The nanobody in this study covered a patch of a bacterial DUF4258 domain-containing protein made up of β-strands, the edge of a helix and a loop near the C-terminus. All structures and effects on binding described here were inferred by computation rather than observed.

Target sequence: MGRIDLIKIRQLVQQGRYLIKTHARKRIAERGMRESEVIQAILRGNIIEETPDAQPFPKCLIMHFLRTDEPLYVSCASDGQMVYIITVHWYDPDKWIDPWRRRR

Starting nanobody: EVQLVESGGGLVQPGGSLRLSCAASGGTSSTNLMGWFRQAPGKEREFVAAINIGSGGSAYADSVKGRFTISADNSKNTAYLQMNSLKPEDTAVYYCAKNRGNNEIDWGQGTLVTVSS

Predicted structure:
């Protein structure tokens, strides 16, 4: 079970080796996000959750404070060759205790 | 093991100001996320502000927006909370916090802020 390597994820993303999956692309459009903000969150944010045993590939959640001081969350998986952007969302106080911790 | 040392608490009159500091040392962390939480007597600990000490991005609880400013000195692994226009409702123990990931937080020992006339 491998650890999630944010440095590698960022390298792949900077090289253009990523795919925004259909669900994430729909969320970006619905939520008024820009694709560039999602990429910025990966390049500048922090991993706040890891699921190293996720299938088919290890998965993580990256959180970044955007230009409006709003937390943005990006779920990614990687096979070491590509980064798959699975979903994106804003902070939701019904689902989060604070920007760092989910409600159980 | 991460150690967090808060300072700057005290007694202040309503409308006054205080500046809290938190220095982080030791341990290895997967995040650059530092922040402040507070706990009033008989209440749950609540989020106040957070900052990414590398990028400078920040967020605030609605109750403190416009009055509190979080900042960081990355070279010192230190976060600061400038608290202006203090109200009696801001009275609490203020805890420095550092995100450890996976719903875990490293906590400081806390510093008491009392706002009373």
């Amino acid at each position: 079970m491998g650890r999630i390597d944010l440095i590698k994820i960022r390298q792949l993303v900077q090289q253009g080796r990523y795919l925004i999956k259909t669900h994430a692309r729909k969320r970006i459009a619905e939520r008024g996000m820009r694709e560039s903000e999602v990429i910025q969150a990966i390049l500048r944010g922090n991993i706040i959750e890891e699921t190293p045993d996720a299938q088919p590939f290890p998965k993580c959640l990256i959180m970044h404070f955007l230009r409006t001081d709003e937390p943005l969350y990006v779920s990614c998986a990687s096979d070491g060759q590509m980064v798959y952007i699975i979903t994106v969302h804003w902070y939701d106080p019904d689902k989060w205790i604070d920007p760092w911790r989910r409600r159980r | 093991e991460v150690q967090l040392v808060e300072s700057g608490g005290g007694l202040v009159q309503p409308g006054g100001s205080l500046r809290l500091s938190c220095a982080a040392s030791g341990g290895t962390s997967s995040t650059n996320l530092m922040g402040w939480f507070r706990q009033a007597p008989g209440k749950e600990r609540e989020f106040v502000a957070a900052i990414n000490i590398g990028s400078g991005g920040s967020a605030y609880a609605d109750s403190v927006k416009g009055r509190f400013t979080i900042s960081a000195d990355n070279s010192k692994n230190t976060a600061y909370l400038q608290m202006n226009s203090l109200k009696p409702e801001d009275t609490a123990v203020y805890y420095c916090a550092k995100n450890r990931g996976n719903n875990e937080i490293d906590w400081g020992q806390g510093t008491l802020v009392t706002v009373s006339s």

Residues are numbered sequentially along each chain, not by an antibody scheme. At the outset, the binder's L33, in CDR1, lay against target N46, M63, F65 and W100. Binder F37, A50, A97, N99 and I105 also touched W100, while framework F47 rested on target D98 and P99. In CDR2, N52 hydrogen-bonded to the backbone of target R44, and in CDR3, N102 bonded to the backbone of target I48 and E50.

Consider first a mutant with S to D at position 30, N to Y at position 32 and G to K at position 35. Its predicted affinity was far below that of the starting design, and no reliable complex emerged. Among these CDR1 residues, S30 had made no lasting contact, N32 had grazed target N46, and G35 had grazed target W100. A lysine may have crowded that tryptophan, but the mutations were not tested separately.

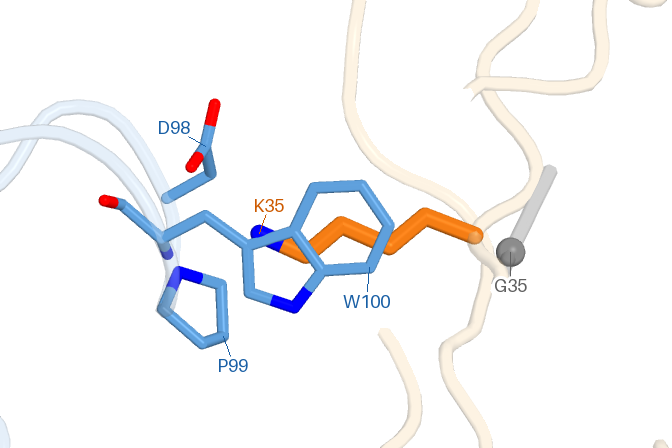
G to K at position 35, laid onto the earlier design's pose near target D98, P99 and W100, with the old side chain gray, the new one orange and target residues blue. Only one of the repeated predictions is pictured each time, with dashes for its possible hydrogen bonds; the discussion ignores those that don't recur across predictions.

The mutation L to I at position 33 was predicted to disfavor binding. Isoleucine kept the contacts with target N46 and W100 but lost M63 and F65, and a new contact between binder N102 and target E49 did not compensate. Isoleucine branches closer to the backbone than leucine, which probably suited this largely hydrophobic pocket less well.

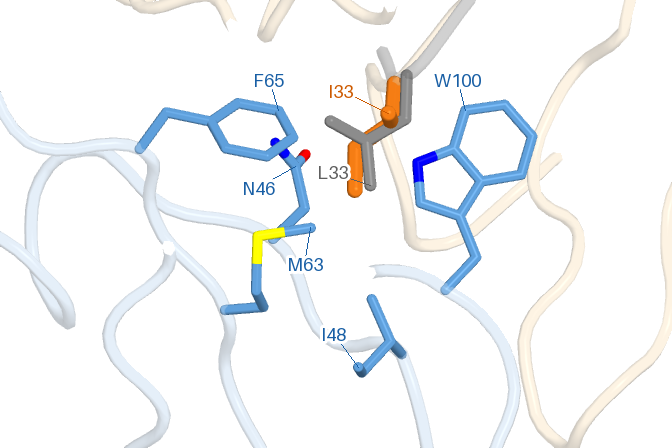
L to I at position 33, with target N46, M63, F65 and W100.

Once S to T at position 55 was in the sequence, predicted affinity was higher. The serine in CDR2 had only brushed target R44 and H64, whereas threonine packed against R44, plausibly through its extra methyl group. Binder N52 took over from A50 in touching target F65. Binder N102 lost its bonds to the target backbone, and N103 paired with target I48 instead. This mutant became the best design so far.

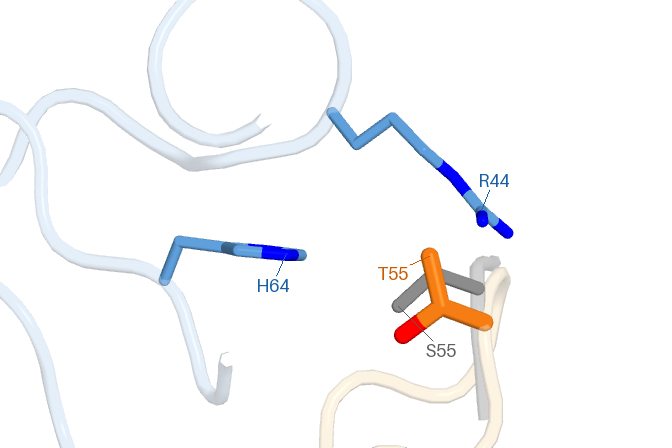
S to T at position 55, with target R44 and H64.

Consider L to I at position 33 again, now alongside T55. Relative to the best design so far, predicted affinity fell sharply. Isoleucine reached target F65 this time but again missed M63. Binder A50 regained F65, yet hydrogen bonds from binder N32, N52 and N103 to target N46, R44 and I48, respectively, disappeared. A small change of shape here seemed to unsettle all three CDRs.

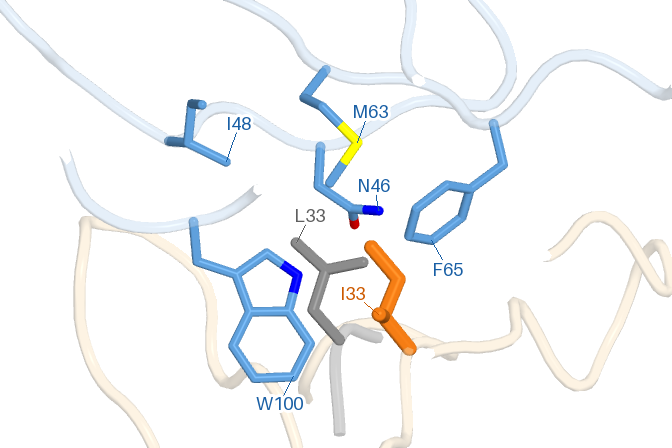
L to I at position 33, with target N46, I48, M63, F65 and W100.

Together, I to R at position 51, N to H at position 52 and N to L at position 103 strongly disfavored binding in the prediction, leaving no dependable pose. Binder I51 had scarcely met target F65, while N52 had packed on it and bonded to the backbone of R44. The bond from N103 to target I48 had used backbone atoms, which leucine also has. The bulkier CDR2 residues were therefore plausible, though unproven, causes.

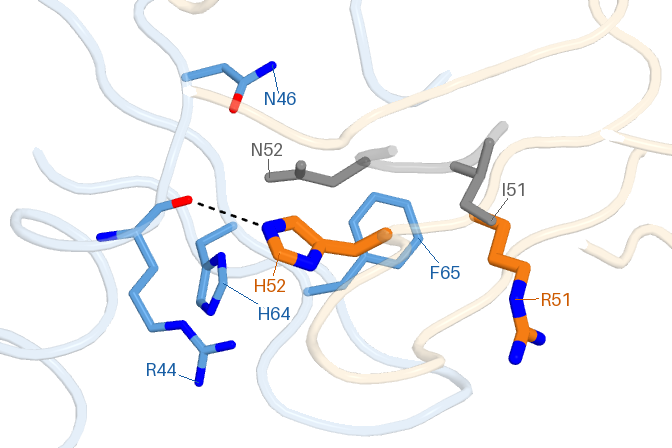
N to H at position 52 and I to R at position 51, with target R44, N46 and F65.

With S to T at position 58 in place, computed affinity was lower. Both side chains made only glancing contact with target F65 and D69, so the local contacts did not explain the decline. Binder N52 lost its hydrogen bond to target R44, perhaps because CDR2 shifted.

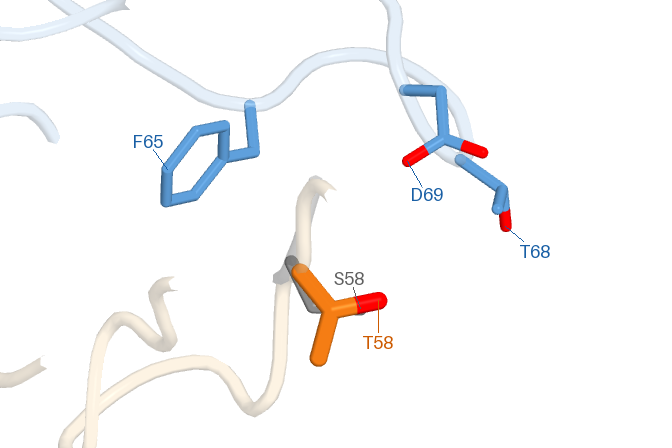
S to T at position 58, with target F65, T68 and D69.

Consider G to V at position 54, N to Y at position 103 and E to V at position 104. Predicted affinity was raised. Positions 54 and 104 made no persistent contact before or after. Tyrosine 103, with its broad ring and polar hydroxyl, packed against target R101 and R102 and hydrogen-bonded to E49 and R102. The backbone pairing with target I48 returned from position 103 to binder N102, which also regained the backbone of E50, and binder A59 reached target P71. No single mutation could be credited, and all three were carried forward.

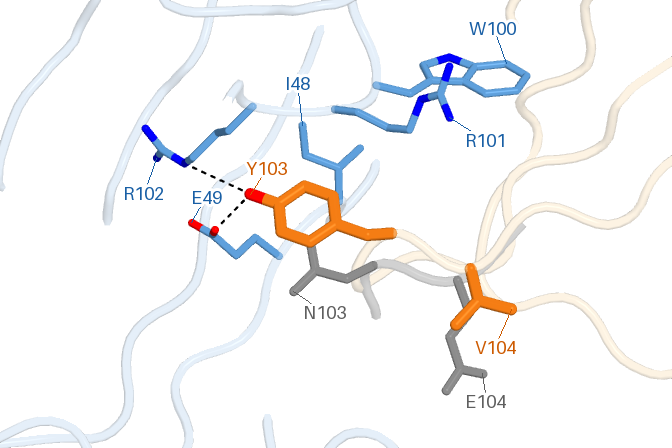
N to Y at position 103 and E to V at position 104, with target I48, E49, R101 and R102.

The mutation Y to D at position 103 had an essentially neutral influence on predicted binding. Aspartate gave up the tyrosine's contacts and formed a salt bridge with target R104, but also sat near the negative charge of target E49. Gains and losses may have canceled. Tyrosine was retained.

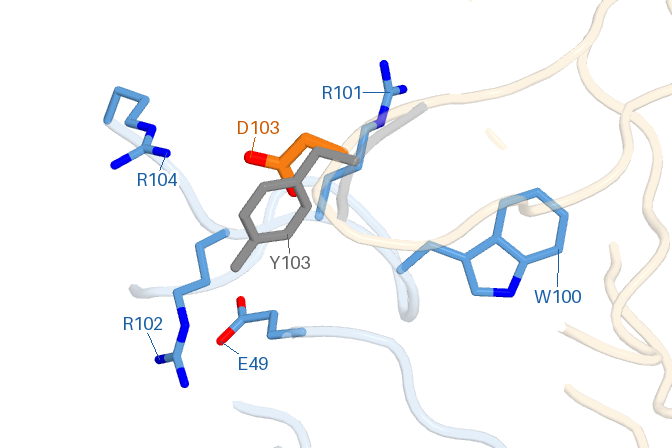
Y to D at position 103, with target E49, R101, R102 and R104.

Once N to D at position 52 was introduced, expected affinity was about the same. Aspartate, nearly identical in shape, still lay against target F65 and hydrogen-bonded to N46 in place of the R44 backbone. One bond apparently stood in for the other, and the best design so far kept its asparagine.

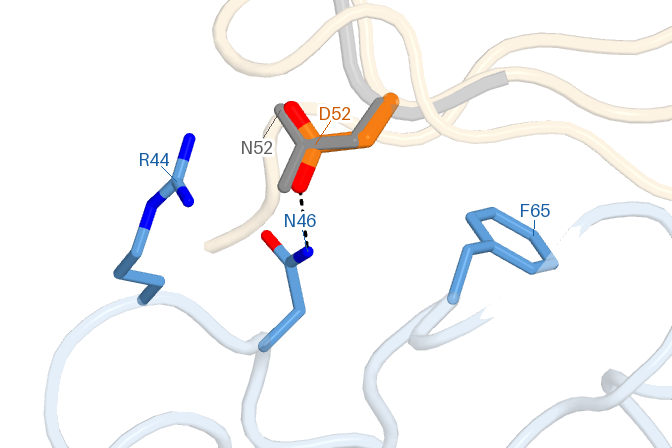
N to D at position 52, with target R44, N46 and F65.

Consider Y to H at position 103. Predicted affinity was neither appreciably raised nor lowered, and the mutation was not adopted. Histidine preserved the packing on target R101 and R102 and the bond to E49, which it also lay against, but lost the bond to R102. Like the aspartate, it suggested that this position did not specifically need tyrosine.

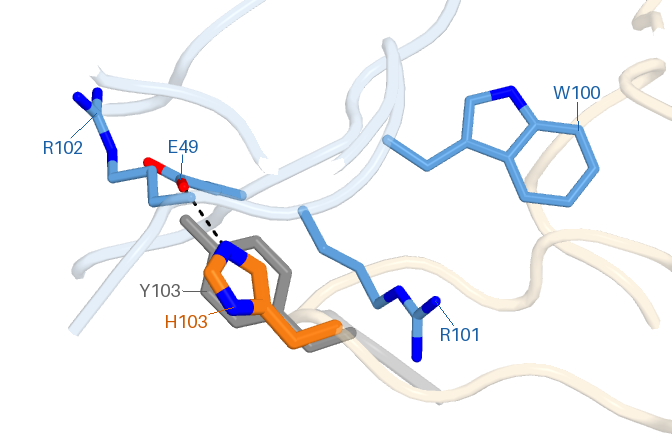
Y to H at position 103, with target E49, R101 and R102.

The combination of L to S at position 33, G to V at position 57 and S to Y at position 58 was computed to disfavor binding greatly, and the binder found no convincing pose. Serine was probably too small and polar to replace leucine among target M63, F65 and W100. However, the two CDR2 mutations also added bulk where the binder had just skimmed target F65, so the cause remained uncertain.

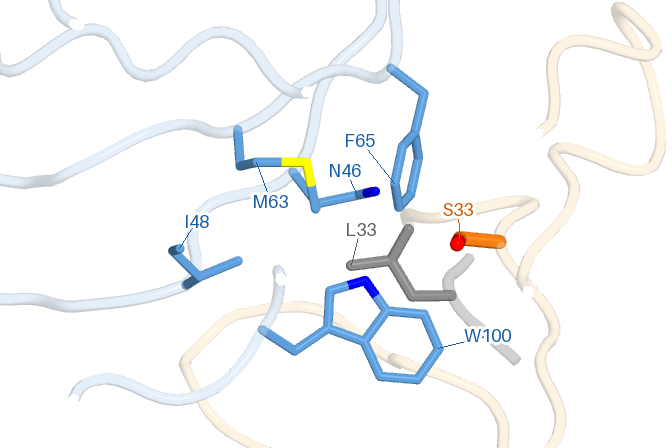
L to S at position 33, with target N46, M63, F65 and W100.

Once L to V at position 33, G to A at position 57 and S to T at position 58 were present, predicted affinity was much lower. The complex could not be modelled reliably. Valine branches like isoleucine and is shorter still, so it may have underfilled the leucine's pocket. Threonine 58 had already been unfavorable alone and could have contributed.

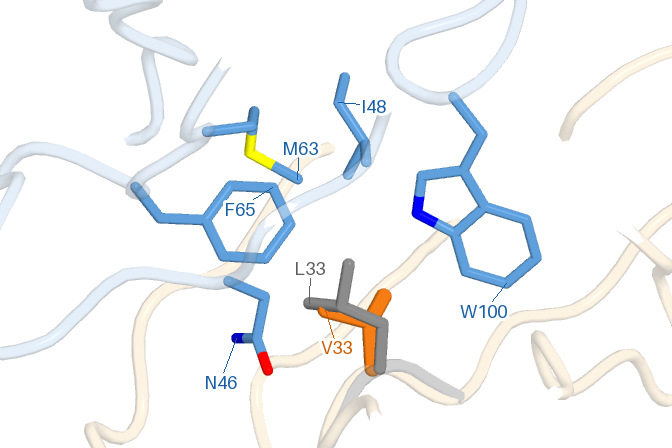
L to V at position 33, laid onto the earlier design's pose near target N46, M63, F65 and W100.

Consider N to D at position 52, G to L at position 101 and Y to D at position 103. Predicted affinity rose above that of the best design so far. Binder G101 had hardly touched target I47 and I48, whereas leucine lay along I47, I48, E49 and E50, supplying a nonpolar side chain where there had been none. D52 again bonded to target N46, D103 packed on target R101 while remaining near E49, and binder N102 lost a bond to E50, though not the one to its backbone. Since each aspartate had been neutral alone, leucine was the likeliest source of the gain, but it was never tested by itself. All three mutations were kept.

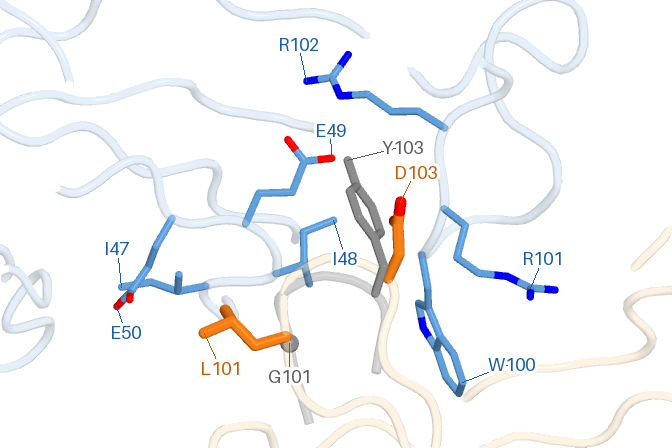
Y to D at position 103 and G to L at position 101, with target I47, I48, E49, E50 and R101.

The mutations T to V at position 31, G to L at position 57 and N to W at position 99 heavily disfavored predicted binding. Positions 31 and 99 still touched target N46 and W100, respectively. Leucine 57 now packed on target F65, and binder S58 and Y60 gained contacts with target D69 and T68. Meanwhile, binder L33 lost target M63, F37 lost W100 and T55 lost R44. The added bulk may have tilted the binder, gaining contacts at the rim at the expense of more valuable ones.

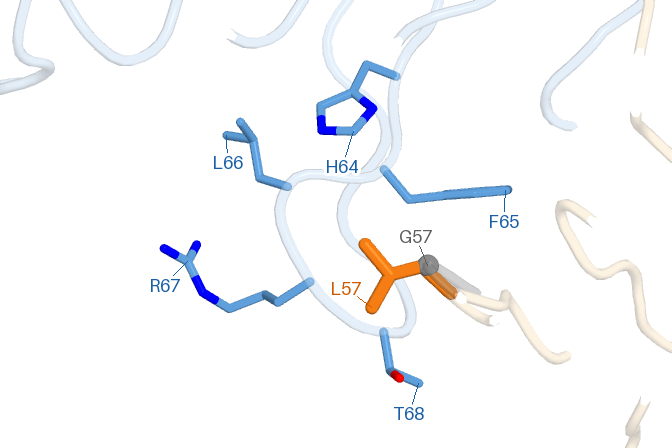
G to L at position 57, with target H64, F65 and T68.

With L to K at position 33, I to M at position 51 and G to A at position 57 in the sequence, expected affinity was far lower, and no trustworthy pose was found. Binder I51 and G57 had only grazed target F65. Lysine would have brought a charge into the leucine's hydrophobic surroundings, a likely cost, although its effect was not isolated.

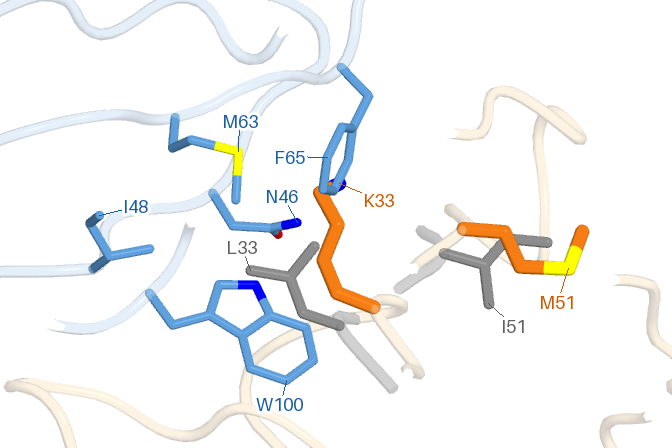
L to K at position 33 and I to M at position 51, with target M63, F65 and W100.

Consider L to V at position 33, D to N at position 52 and D to E at position 103. Predicted affinity dropped steeply, and the binder's placement was again uncertain. Asparagine 52 had served as well as aspartate earlier. Suspicion therefore fell on the shortened side chain at position 33, or on the longer acid at position 103, where the aspartate had already been close to target E49.

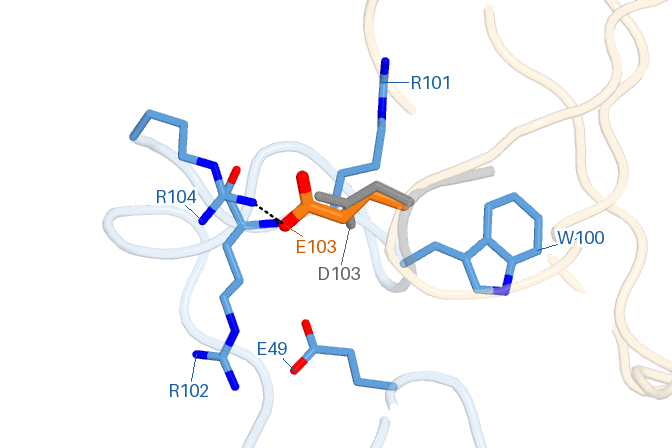
D to E at position 103, with target E49, R101, R102 and R104.

The single mutation L to R at position 33 was predicted to disfavor binding severely, leaving no credible complex. Here the loss belonged to one position. A long, charged arginine presumably could not be accommodated where leucine had fitted among target N46, M63, F65 and W100.

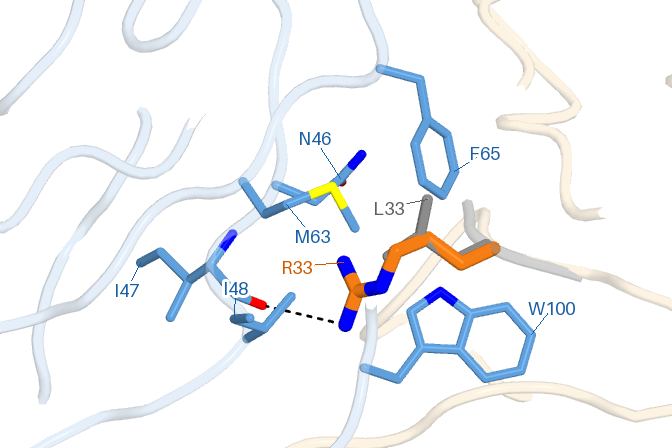
L to R at position 33, with target N46, M63, F65 and W100.

The best design overall was the mutant that introduced L101, and it differed from the start in carrying D52, V54, T55, L101, D103 and V104. It was predicted to bind far better than the starting nanobody, with a confidently modelled interface.

Final sequence: EVQLVESGGGLVQPGGSLRLSCAASGGTSSTNLMGWFRQAPGKEREFVAAIDIVTGGSAYADSVKGRFTISADNSKNTAYLQMNSLKPEDTAVYYCAKNRLNDVIDWGQGTLVTVSS

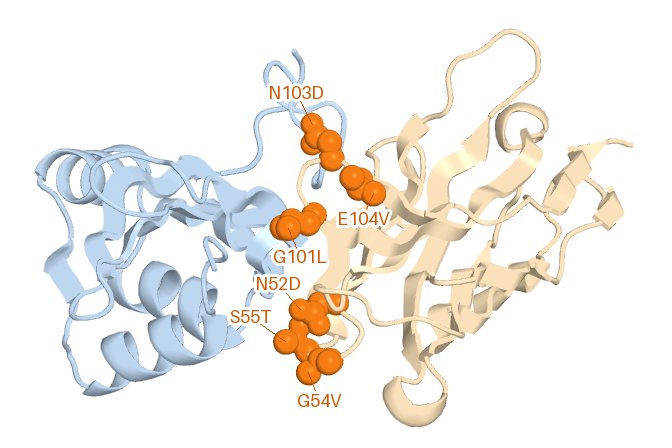
The whole final complex, with the target pale blue, the binder pale orange and side chains that differ from the start shown as orange spheres.

Against this target, the predictions favored above all a leucine at binder position 33, seated among target N46, M63, F65 and W100. Isoleucine and arginine each did worse alone, as did every combination containing valine, serine or lysine there. The best design also surrounded target W100 with binder F37, A50, A97, N99 and I105, and rested F47 on target D98 and P99. In CDR2, the predictions favored threonine at position 55 against target R44 and accepted either asparagine or aspartate as a compact hydrogen-bonding residue at position 52. In CDR3, they pointed to a leucine at position 101 along the target strand from I47 to E50, with N102 bonding to that strand's backbone, while position 103 tolerated tyrosine, histidine or aspartate. They argued against replacing L33, against threonine at position 58 and, less certainly because these changes came only in combinations, against enlarging G35 or G57.